How can a small protein grip a site that mixes exposed strand edges, hydrophobic patches and positive charges? Strand edges offer backbone hydrogen bonds, while the side chains around them call for quite different partners. That is the problem posed by TsaE, a tRNA threonylcarbamoyladenosine biosynthesis protein from the Parcubacteria group.

Target sequence: MKKSTLVSNSPRATRALGSKVAKSILKLPVGKHAVVVSLEGDLGSGKTTFSQGFARGLGVKERVSSPTFVIMKPYKLKTKNYKLFYHIDCYRLKSPKELLELHWKDIVKNPRAIALVEWGNRVQHLLPRDAFHIRFKHAI

Starting minibinder, 65 residues: MKYKNRLRKFTPEEMKELVEKIDKSGATIDEIEYDTPRQKEIFKNLIKLLEESEEEFYLVPEDED

Predicted complex (target, then binder):
């Protein structure tokens, strides 16, 4: 298993990281299924700040906040290869079944979809094997 | 405007020393895993973008197993 460690010195850097990950994904050719990004880390560790930058990097113009209560929010994209963005927050899930009831399998099957899953560890068995995992920790 | 040298690479020992000296307000340690071809391609694209980012980043690259 390959792993690298980055340090982001500020919320501004974390937001920029989110934007750059999004732009890195937009360079990918369309594959066989959706691109899934999984965010893990304690409350307040930078996941929401990353998500704001990520959505901006995809070209989403409306204000983006974690969809903690509704679990999932869809956005249309105007990029060449990717057409739908799903922002998902698993913090309040009682079980992974709630994500399945929101048609998660259809989302994953769509090769022109990008999904950003906050608290992805809570649904780890539902994520594709090639999901891009980022684990945030406080610097102490 | 173009930024240069914004992704600084550290050994694990250098990073440990840096983290001990950083004012910790708002800083995060971000661990990224990449084993599959798709994960590696995302990571490769990301590194190129971070090298010219408006924000400075610090990286400890891991060796391949």
């Amino acid at each position: 298993m390959k792993k690298s460690t980055l340090v982001s010195n500020s919320p501004r850097a974390t937001r920029a990281l989110g934007s750059k990950v999004a732009k890195s994904i937009l360079k990918l050719p369309v594959g066989k299924h959706a691109v899934v990004v999984s965010l893990e880390g304690d409350l307040g560790s930078g996941k929401t700040t990353f998500s704001q930058g990520f959505a901006r990097g995809l070209g989403v113009k409306e204000r983006v906040s974690s969809p903690t209560f509704v679990i999932m929010k869809p956005y249309k994209l105007k990029t060449k290869n990717y057409k739908l963005f799903y922002h998902i927050d698993c913090y309040r899930l009682k079980s992974p079944k709630e994500l399945l009831e929101l048609h998660w399998k259809d989302i994953v099957k769509n090769p022109r979809a990008i999904a950003l899953v906050e608290w992805g560890n809570r649904v780890q068995h539902l994520l594709p094997r090639d999901a891009f995992h980022i684990r945030f920790k406080h610097a102490i | 405007m173009k930024y240069k040298n914004r992704l600084r690479k550290f050994t694990p020992e250098e990073m440990k020393e840096l983290v001990e000296k950083i004012d910790k307000s708002g800083a995060t340690i971000d661990e990224i895993e990449y084993d599959t071809p798709r994960q590696k391609e995302i990571f490769k694209n990301l590194i190129k973008l971070l090298e010219e980012s408006e924000e400075e980043f610090y990286l400890v690259p891991e060796d391949e197993d």

All structures and outcomes here come from computation, not from experiments. Each variant carries substitutions in the binder and is compared with the parent, the best design so far.

What do the loop substitutions K24Y and E55K do? Binder Lys24 rests against target Ile140, while Glu55 touches target Ala13 and Ala16 and forms a salt bridge with Arg12.

Prediction: The variant underperforms in silico. Tyr24 finds no lasting contact, and Lys55 only grazes Ala16. Reversing the charge beside an arginine is a likely cost, though either substitution could contribute.

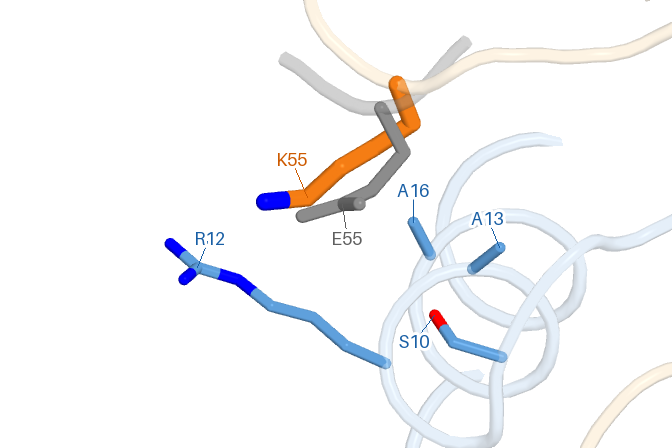
E55K near target Arg12, Ala13 and Ala16, with the old side chain gray, the new one orange and target residues blue. Only one of the repeated predictions is pictured each time, with dashes for its possible hydrogen bonds; only those that persist from model to model count as bonds in the text.

How do A27S and Y58F fare? Binder loop residue Ala27 touches target Asn9 and bonds to the Ala139 backbone. Tyr58, on binder strand 3, pairs with target Val7 and hydrogen-bonds to Asn9.

Prediction: There is little change, and the parent stays. Ser27 keeps both contacts, and Phe58 loses only the Asn9 hydrogen bond, suggesting that the hydroxyl adds little.

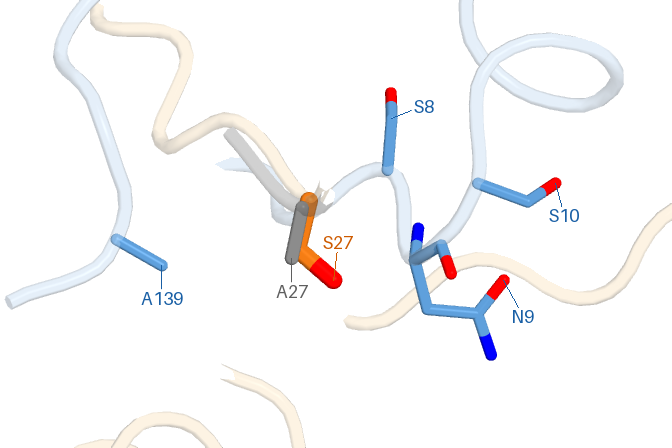
A27S beside target Asn9 and Ala139.

What about I29L with E55G? On binder strand 2, Ile29 pairs with the target's Lys137 backbone and touches Ala139. Binder Glu55 holds the salt bridge to target Arg12.

Prediction: This is a predicted loss. Leu29 stays paired but contacts target Thr5 instead of Ala139, and Gly55 makes no stable contact. The missing salt bridge is again a plausible cause.

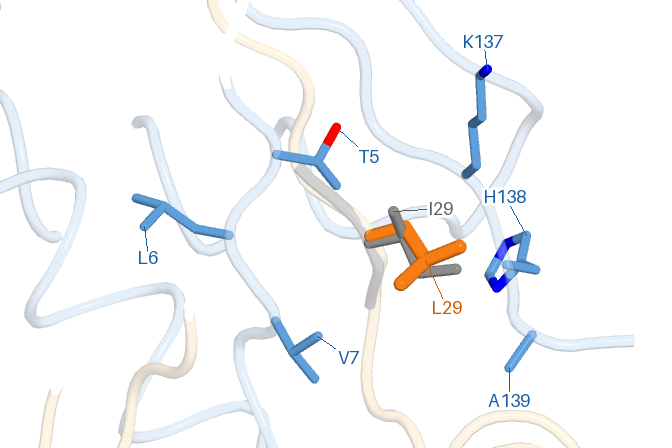
I29L among target Thr5, Lys137 and Ala139.

What if Y58F is combined with E64V? Binder Tyr58 lies against target Val7 and Asn9, and Glu64, in the binder's tail, forms a salt bridge with target Lys2.

Prediction: The variant comes out level, so neither substitution is kept. Phe58 retains its packing without the Asn9 hydrogen bond, and Val64 merely brushes Lys2. This salt bridge appears dispensable.

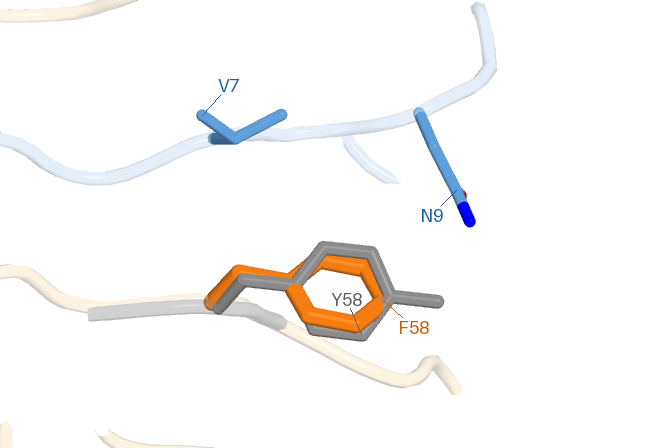
Y58F beside target Val7 and Asn9.

What follows from S25T and I32Q? Binder loop residue Ser25 scarcely reaches target Asn9. Ile32, on strand 2, pairs with target Ser4 and nestles against Leu6, Phe132 and Ile134.

Prediction: The variant is predicted to bind more weakly. The binder shifts, with Thr25 bonding to the target's Ser45 backbone and Gln32 lying against target Met1. A polar amide probably suits the hydrophobic patch poorly.

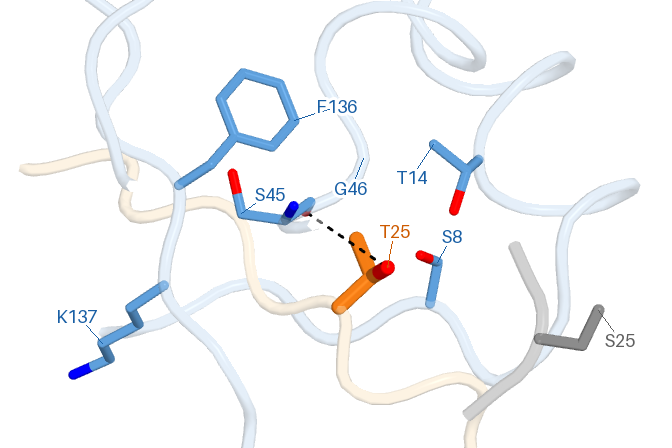
S25T near target Ser45 and Gly46, with the old binder overlaid on the new pose.

How does the interface take D30P and E64L? Asp30, on binder strand 2, pairs with target Leu6, touches Leu17 and Phe136, and hydrogen-bonds to Ser8. Binder Glu64 bridges to target Lys2.

Prediction: It is a predicted loss. Pro30 keeps the packing and a backbone bond but not the Ser8 bond, while Leu64 loses contact. Proline is rigid and lacks a backbone NH, so it may strain this strand.

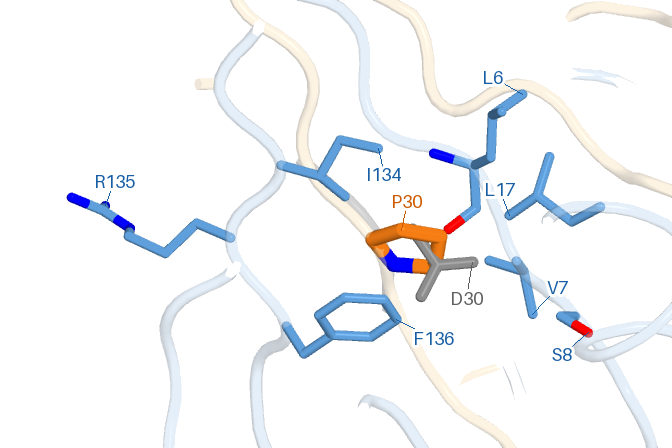
D30P among target Leu6, Ser8, Leu17 and Phe136.

What do K40W and E41F do on binder helix 2? Lys40 sits near the like charge of target Lys2, and Glu41 touches target Leu28.

Prediction: The pair underperforms in silico. Trp40 has no settled partner, while Phe41 spreads over target Lys27, Leu28 and Pro29. Binder Asn45 and Leu46 lose hydrogen bonds to target Ser24, so the added bulk may reseat the helix.

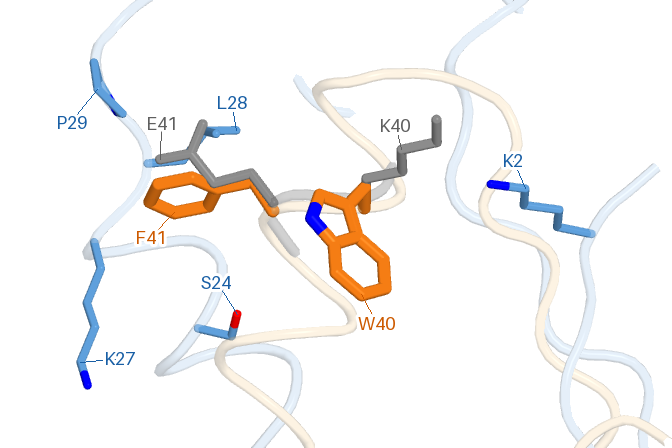
E41F and K40W with target Lys2, Lys27, Leu28 and Pro29.

And Y34H with I42Y? Tyr34, on binder strand 2, lies along target Lys2, Lys3 and Ser4. Ile42, on helix 2, meets target Ile25, Leu28 and Phe132.

Prediction: Weaker binding is predicted. His34 preserves the hydrogen bonds to Lys2 and Ser4, and Tyr42 additionally reaches target Val21 and Ser24. Its large ring may crowd the patch, since extra contact need not mean a better fit.

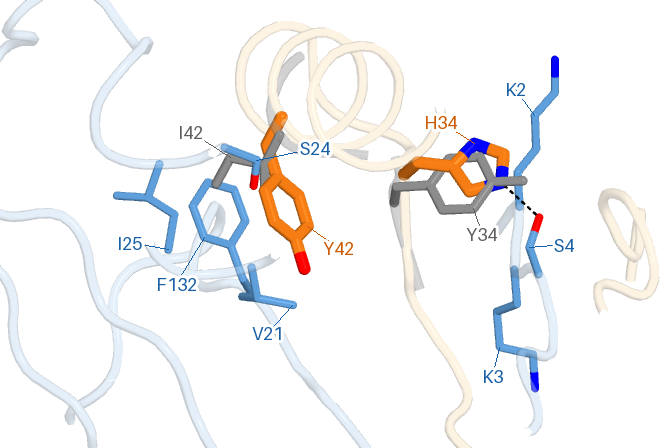
I42Y and Y34H with target Lys2, Ser4, Ile25 and Phe132.

What happens with I32H and Q39F? Binder Ile32 sits among target Leu6, Phe132 and Ile134. Gln39, on helix 2, touches target Asp130 and Phe132 and bonds to the Ala131 backbone.

Prediction: The predicted loss is large. The binder moves, His32 only skims the target's first residues, and Phe39 retains just Phe132. Giving up a hydrophobic anchor and a hydrogen bond together probably unseats it.

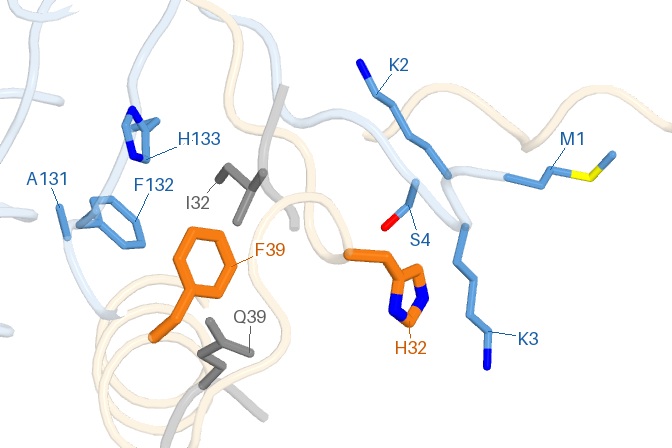
I32H and Q39F near target Met1, Ala131 and Phe132, with the old binder overlaid on the new pose.

Where do Y34L and E64V lead? Binder Tyr34 covers target Lys2 through Ser4 and hydrogen-bonds to Ser4, while Glu64 pairs its charge with Lys2.

Prediction: This variant underperforms in silico. Leu34 keeps only its backbone bond to Lys2, and Val64 disengages. Because E64V is tolerated alongside Y58F, losing the tyrosine's packing and hydrogen bond is the likelier cause.

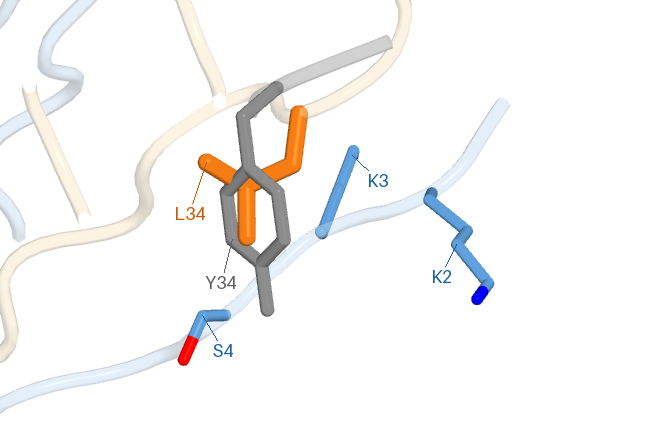
Y34L beside target Lys2, Lys3 and Ser4.

What comes of D30A and V60S? Binder Asp30 bonds to target Ser8 amid Leu6, Leu17 and Phe136. Val60, on strand 3, pairs with the target's Thr5 backbone.

Prediction: The variant outperforms the parent in silico and replaces it. Ala30 keeps the Leu6 pairing and Phe136 contact, nearby binder Thr28 gains target Thr14 and Phe136, and Ser60 adds packing and a hydrogen bond at Thr5. Removing a charge from hydrophobic surroundings may help, but neither substitution is tested alone.

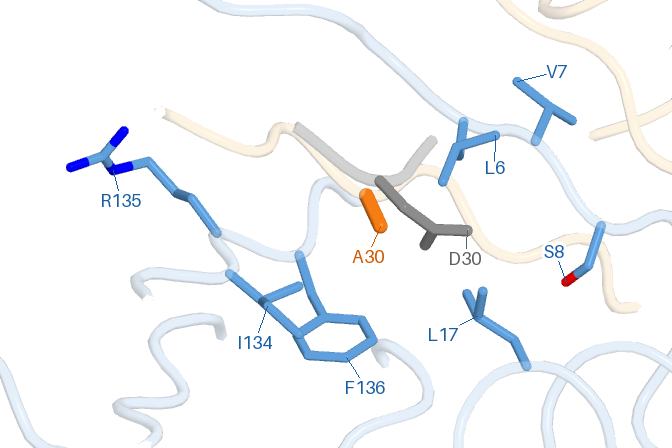
D30A among target Leu6, Ser8, Leu17 and Phe136.

How do E31Y and Y58F affect this new parent? Glu31, on binder strand 2, forms salt bridges with target Lys3 and Arg135. Binder Tyr58 hydrogen-bonds to target Asn9.

Prediction: The result is a near tie, and the parent stands. Tyr31 lies against target Thr5, Arg135 and Lys137, and Phe58 drops the Asn9 bond. Both retain their backbone pairing, and packing may offset the lost salt bridges.

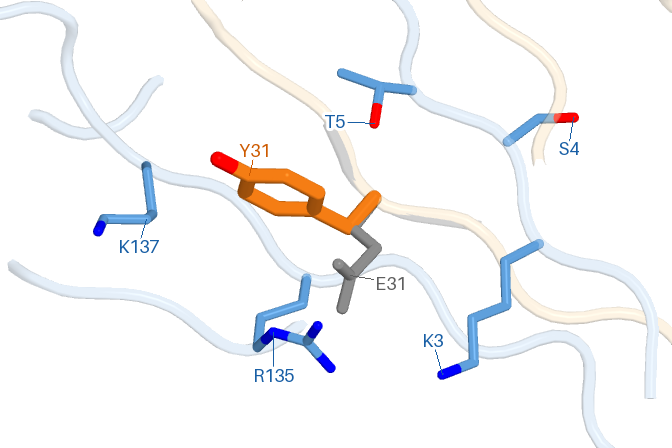
E31Y with target Lys3, Thr5, Arg135 and Lys137.

What about A30Q with D65L? Binder Ala30 touches target Phe136, and the terminal Asp65 bonds to the target's Met1 backbone and bridges to Lys3.

Prediction: Little changes, so the parent remains. Gln30 hydrogen-bonds to target Ser8 and contacts Leu17, Ile134 and Phe136, while Leu65 simply rests on Met1. Position 30 seems to have room for a longer neutral side chain.

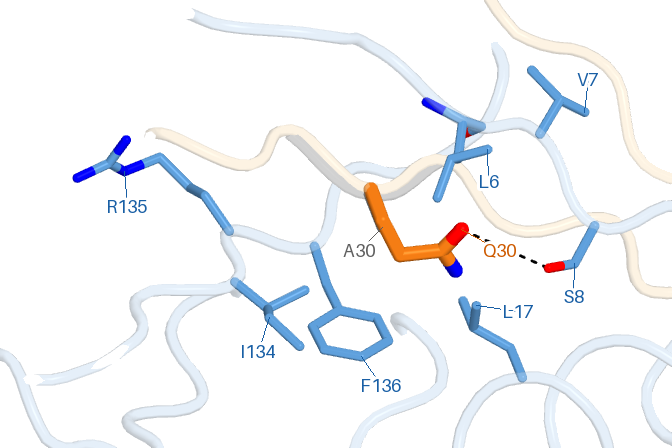
A30Q among target Ser8, Leu17, Ile134 and Phe136.

How do F57M and D63R compare? Phe57, on binder strand 3, covers target Ser8, Ala13, Ala16 and Leu17. Asp63, in the tail, pairs with the target's Lys3 backbone.

Prediction: The variant roughly matches the parent and is set aside. Met57 keeps those contacts except Ala16, and Arg63 adds a hydrogen bond to target Thr5. A flexible hydrophobic chain can apparently stand in for the ring.

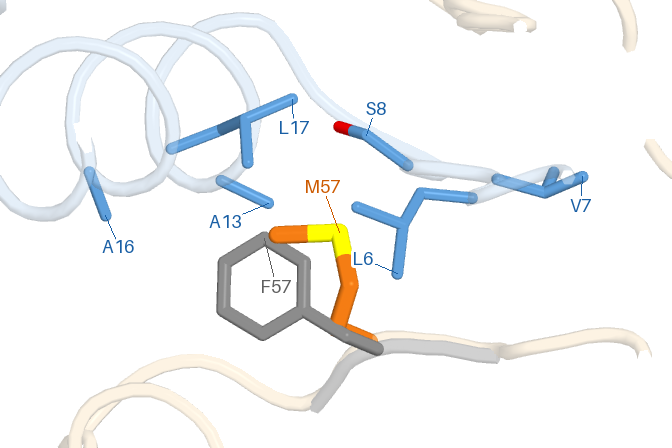
F57M with target Ser8, Ala13, Ala16 and Leu17.

What if the binder's tail takes D63N and D65T? Asp63 and Asp65 make backbone bonds to target Lys3 and Met1, respectively, and Asp65 also bridges to Lys3.

Prediction: Modelled binding is about the same, leaving the parent in place. Those bonds vanish, with Asn63 hardly touching the target and Thr65 leaning on Lys3. The tail's polar contacts seem to matter little.

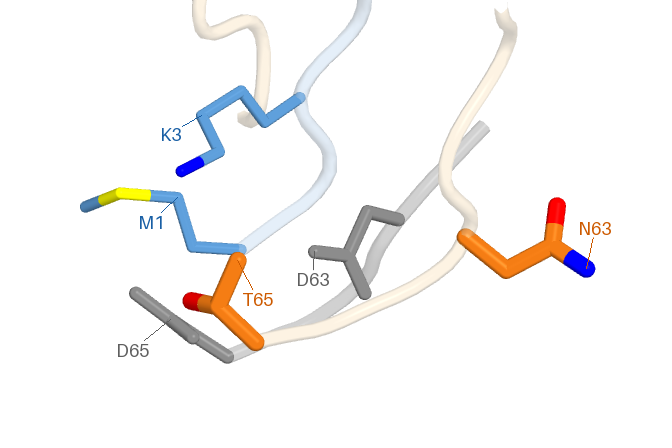
D63N and D65T near target Met1 and Lys3.

What do Y34H and D35Q bring? Binder Tyr34 lies along target Lys2 through Ser4. Asp35, in the next loop, touches target Met1 and bonds to the Lys2 backbone.

Prediction: There is no clear gain or loss, and the parent is retained. Both residues keep their hydrogen bonds, though packing on Ser4 and Met1 lapses. Tolerance of His34 here points toward I42Y as the cause of the earlier loss with Y34H.

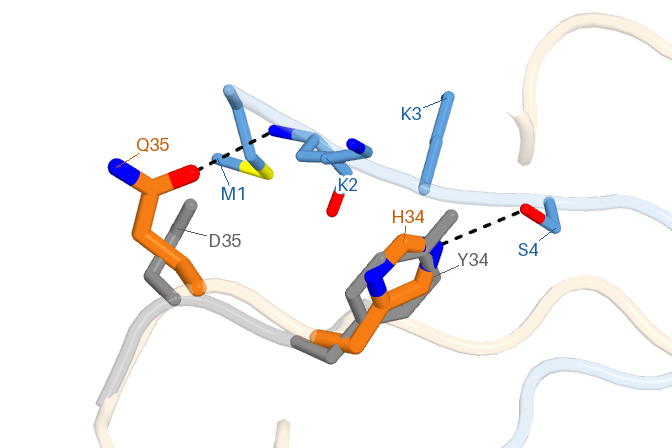
Y34H and D35Q beside target Met1 through Ser4.

What is the effect of I32A with I42H? Binder Ile32 contacts target Leu6 and Ile134, binder Ile42 contacts target Ile25 and Leu28, and both meet Phe132.

Prediction: The variant is predicted to bind more weakly. Ala32 stays paired, but its side chain reaches only Phe132. His42 adds hydrogen bonds to target Val21 and Ser24, which probably cannot repay the loss of hydrophobic bulk.

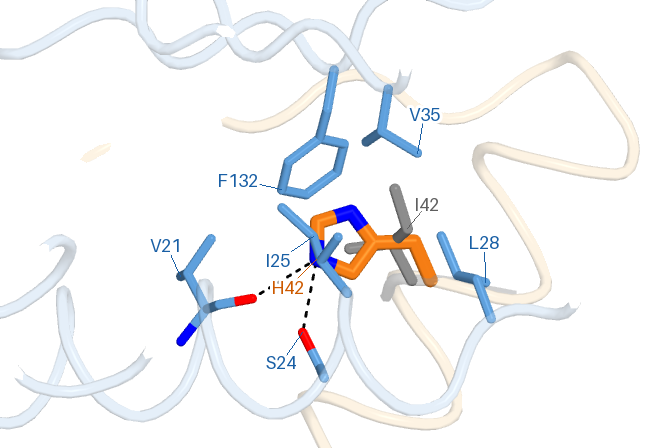
I42H among target Val21, Ser24, Ile25 and Phe132.

How do S60A and P61I fare on binder strand 3? Ser60 touches and hydrogen-bonds to target Thr5, while Pro61 lightly brushes target Lys3 and Ser4.

Prediction: This is a predicted gain, and both substitutions are kept. Ala60 retains only the backbone bond, and Ile61 still makes little contact, so their own contacts do not explain it. Binder Glu62 gains a backbone bond to target Lys3, hinting that the strand pairs more readily without proline.

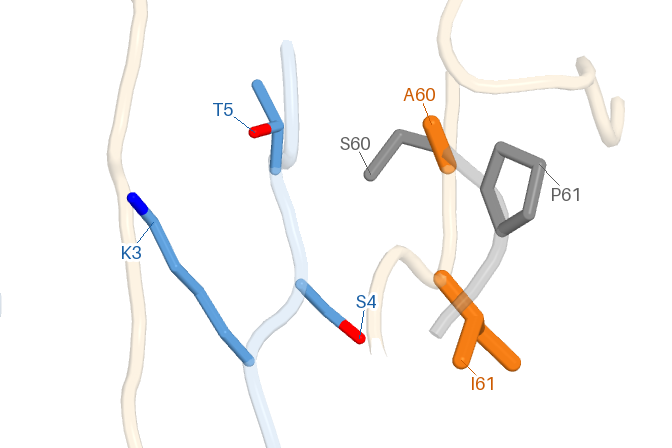
S60A and P61I beside target Lys3, Ser4 and Thr5.

The best design overall carries D30A, V60A and P61I, and is predicted to bind more tightly than the starting design.

Final sequence: MKYKNRLRKFTPEEMKELVEKIDKSGATIAEIEYDTPRQKEIFKNLIKLLEESEEEFYLAIEDED

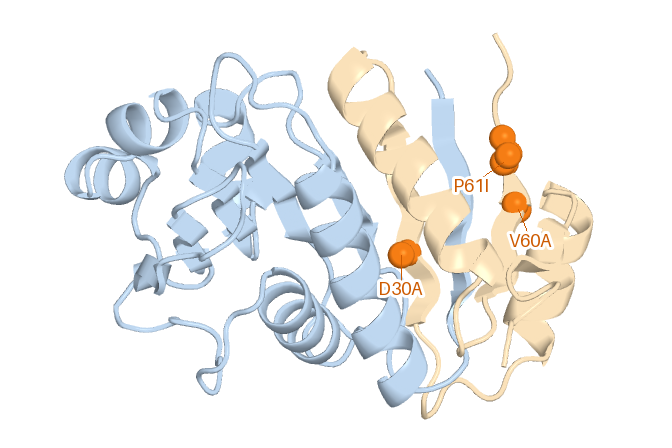
The final complex, with the target pale blue, the binder pale orange and side chains that differ from the start as orange spheres.

So what does this target want from a binder? The predictions favor backbone pairing along binder strands 2 and 3, supported by isoleucine-like side chains at positions 32 and 42 around target Phe132. They also favor a hydrogen-bonding ring at binder position 34, an acid at 55 facing target Arg12, and a hydrophobic residue at 57. A neutral residue such as alanine suits position 30, and Ala60 with Ile61 suits strand 3. Keeping binder Gln39 looks prudent, whereas the Tyr58 hydroxyl and the tail's charges appear optional.

They disfavor polar or undersized residues at 32, polar rings at 42, proline at 30, and bulky aromatics at 40 and 41 together. Because the substitutions come in pairs, each single-position preference remains an inference.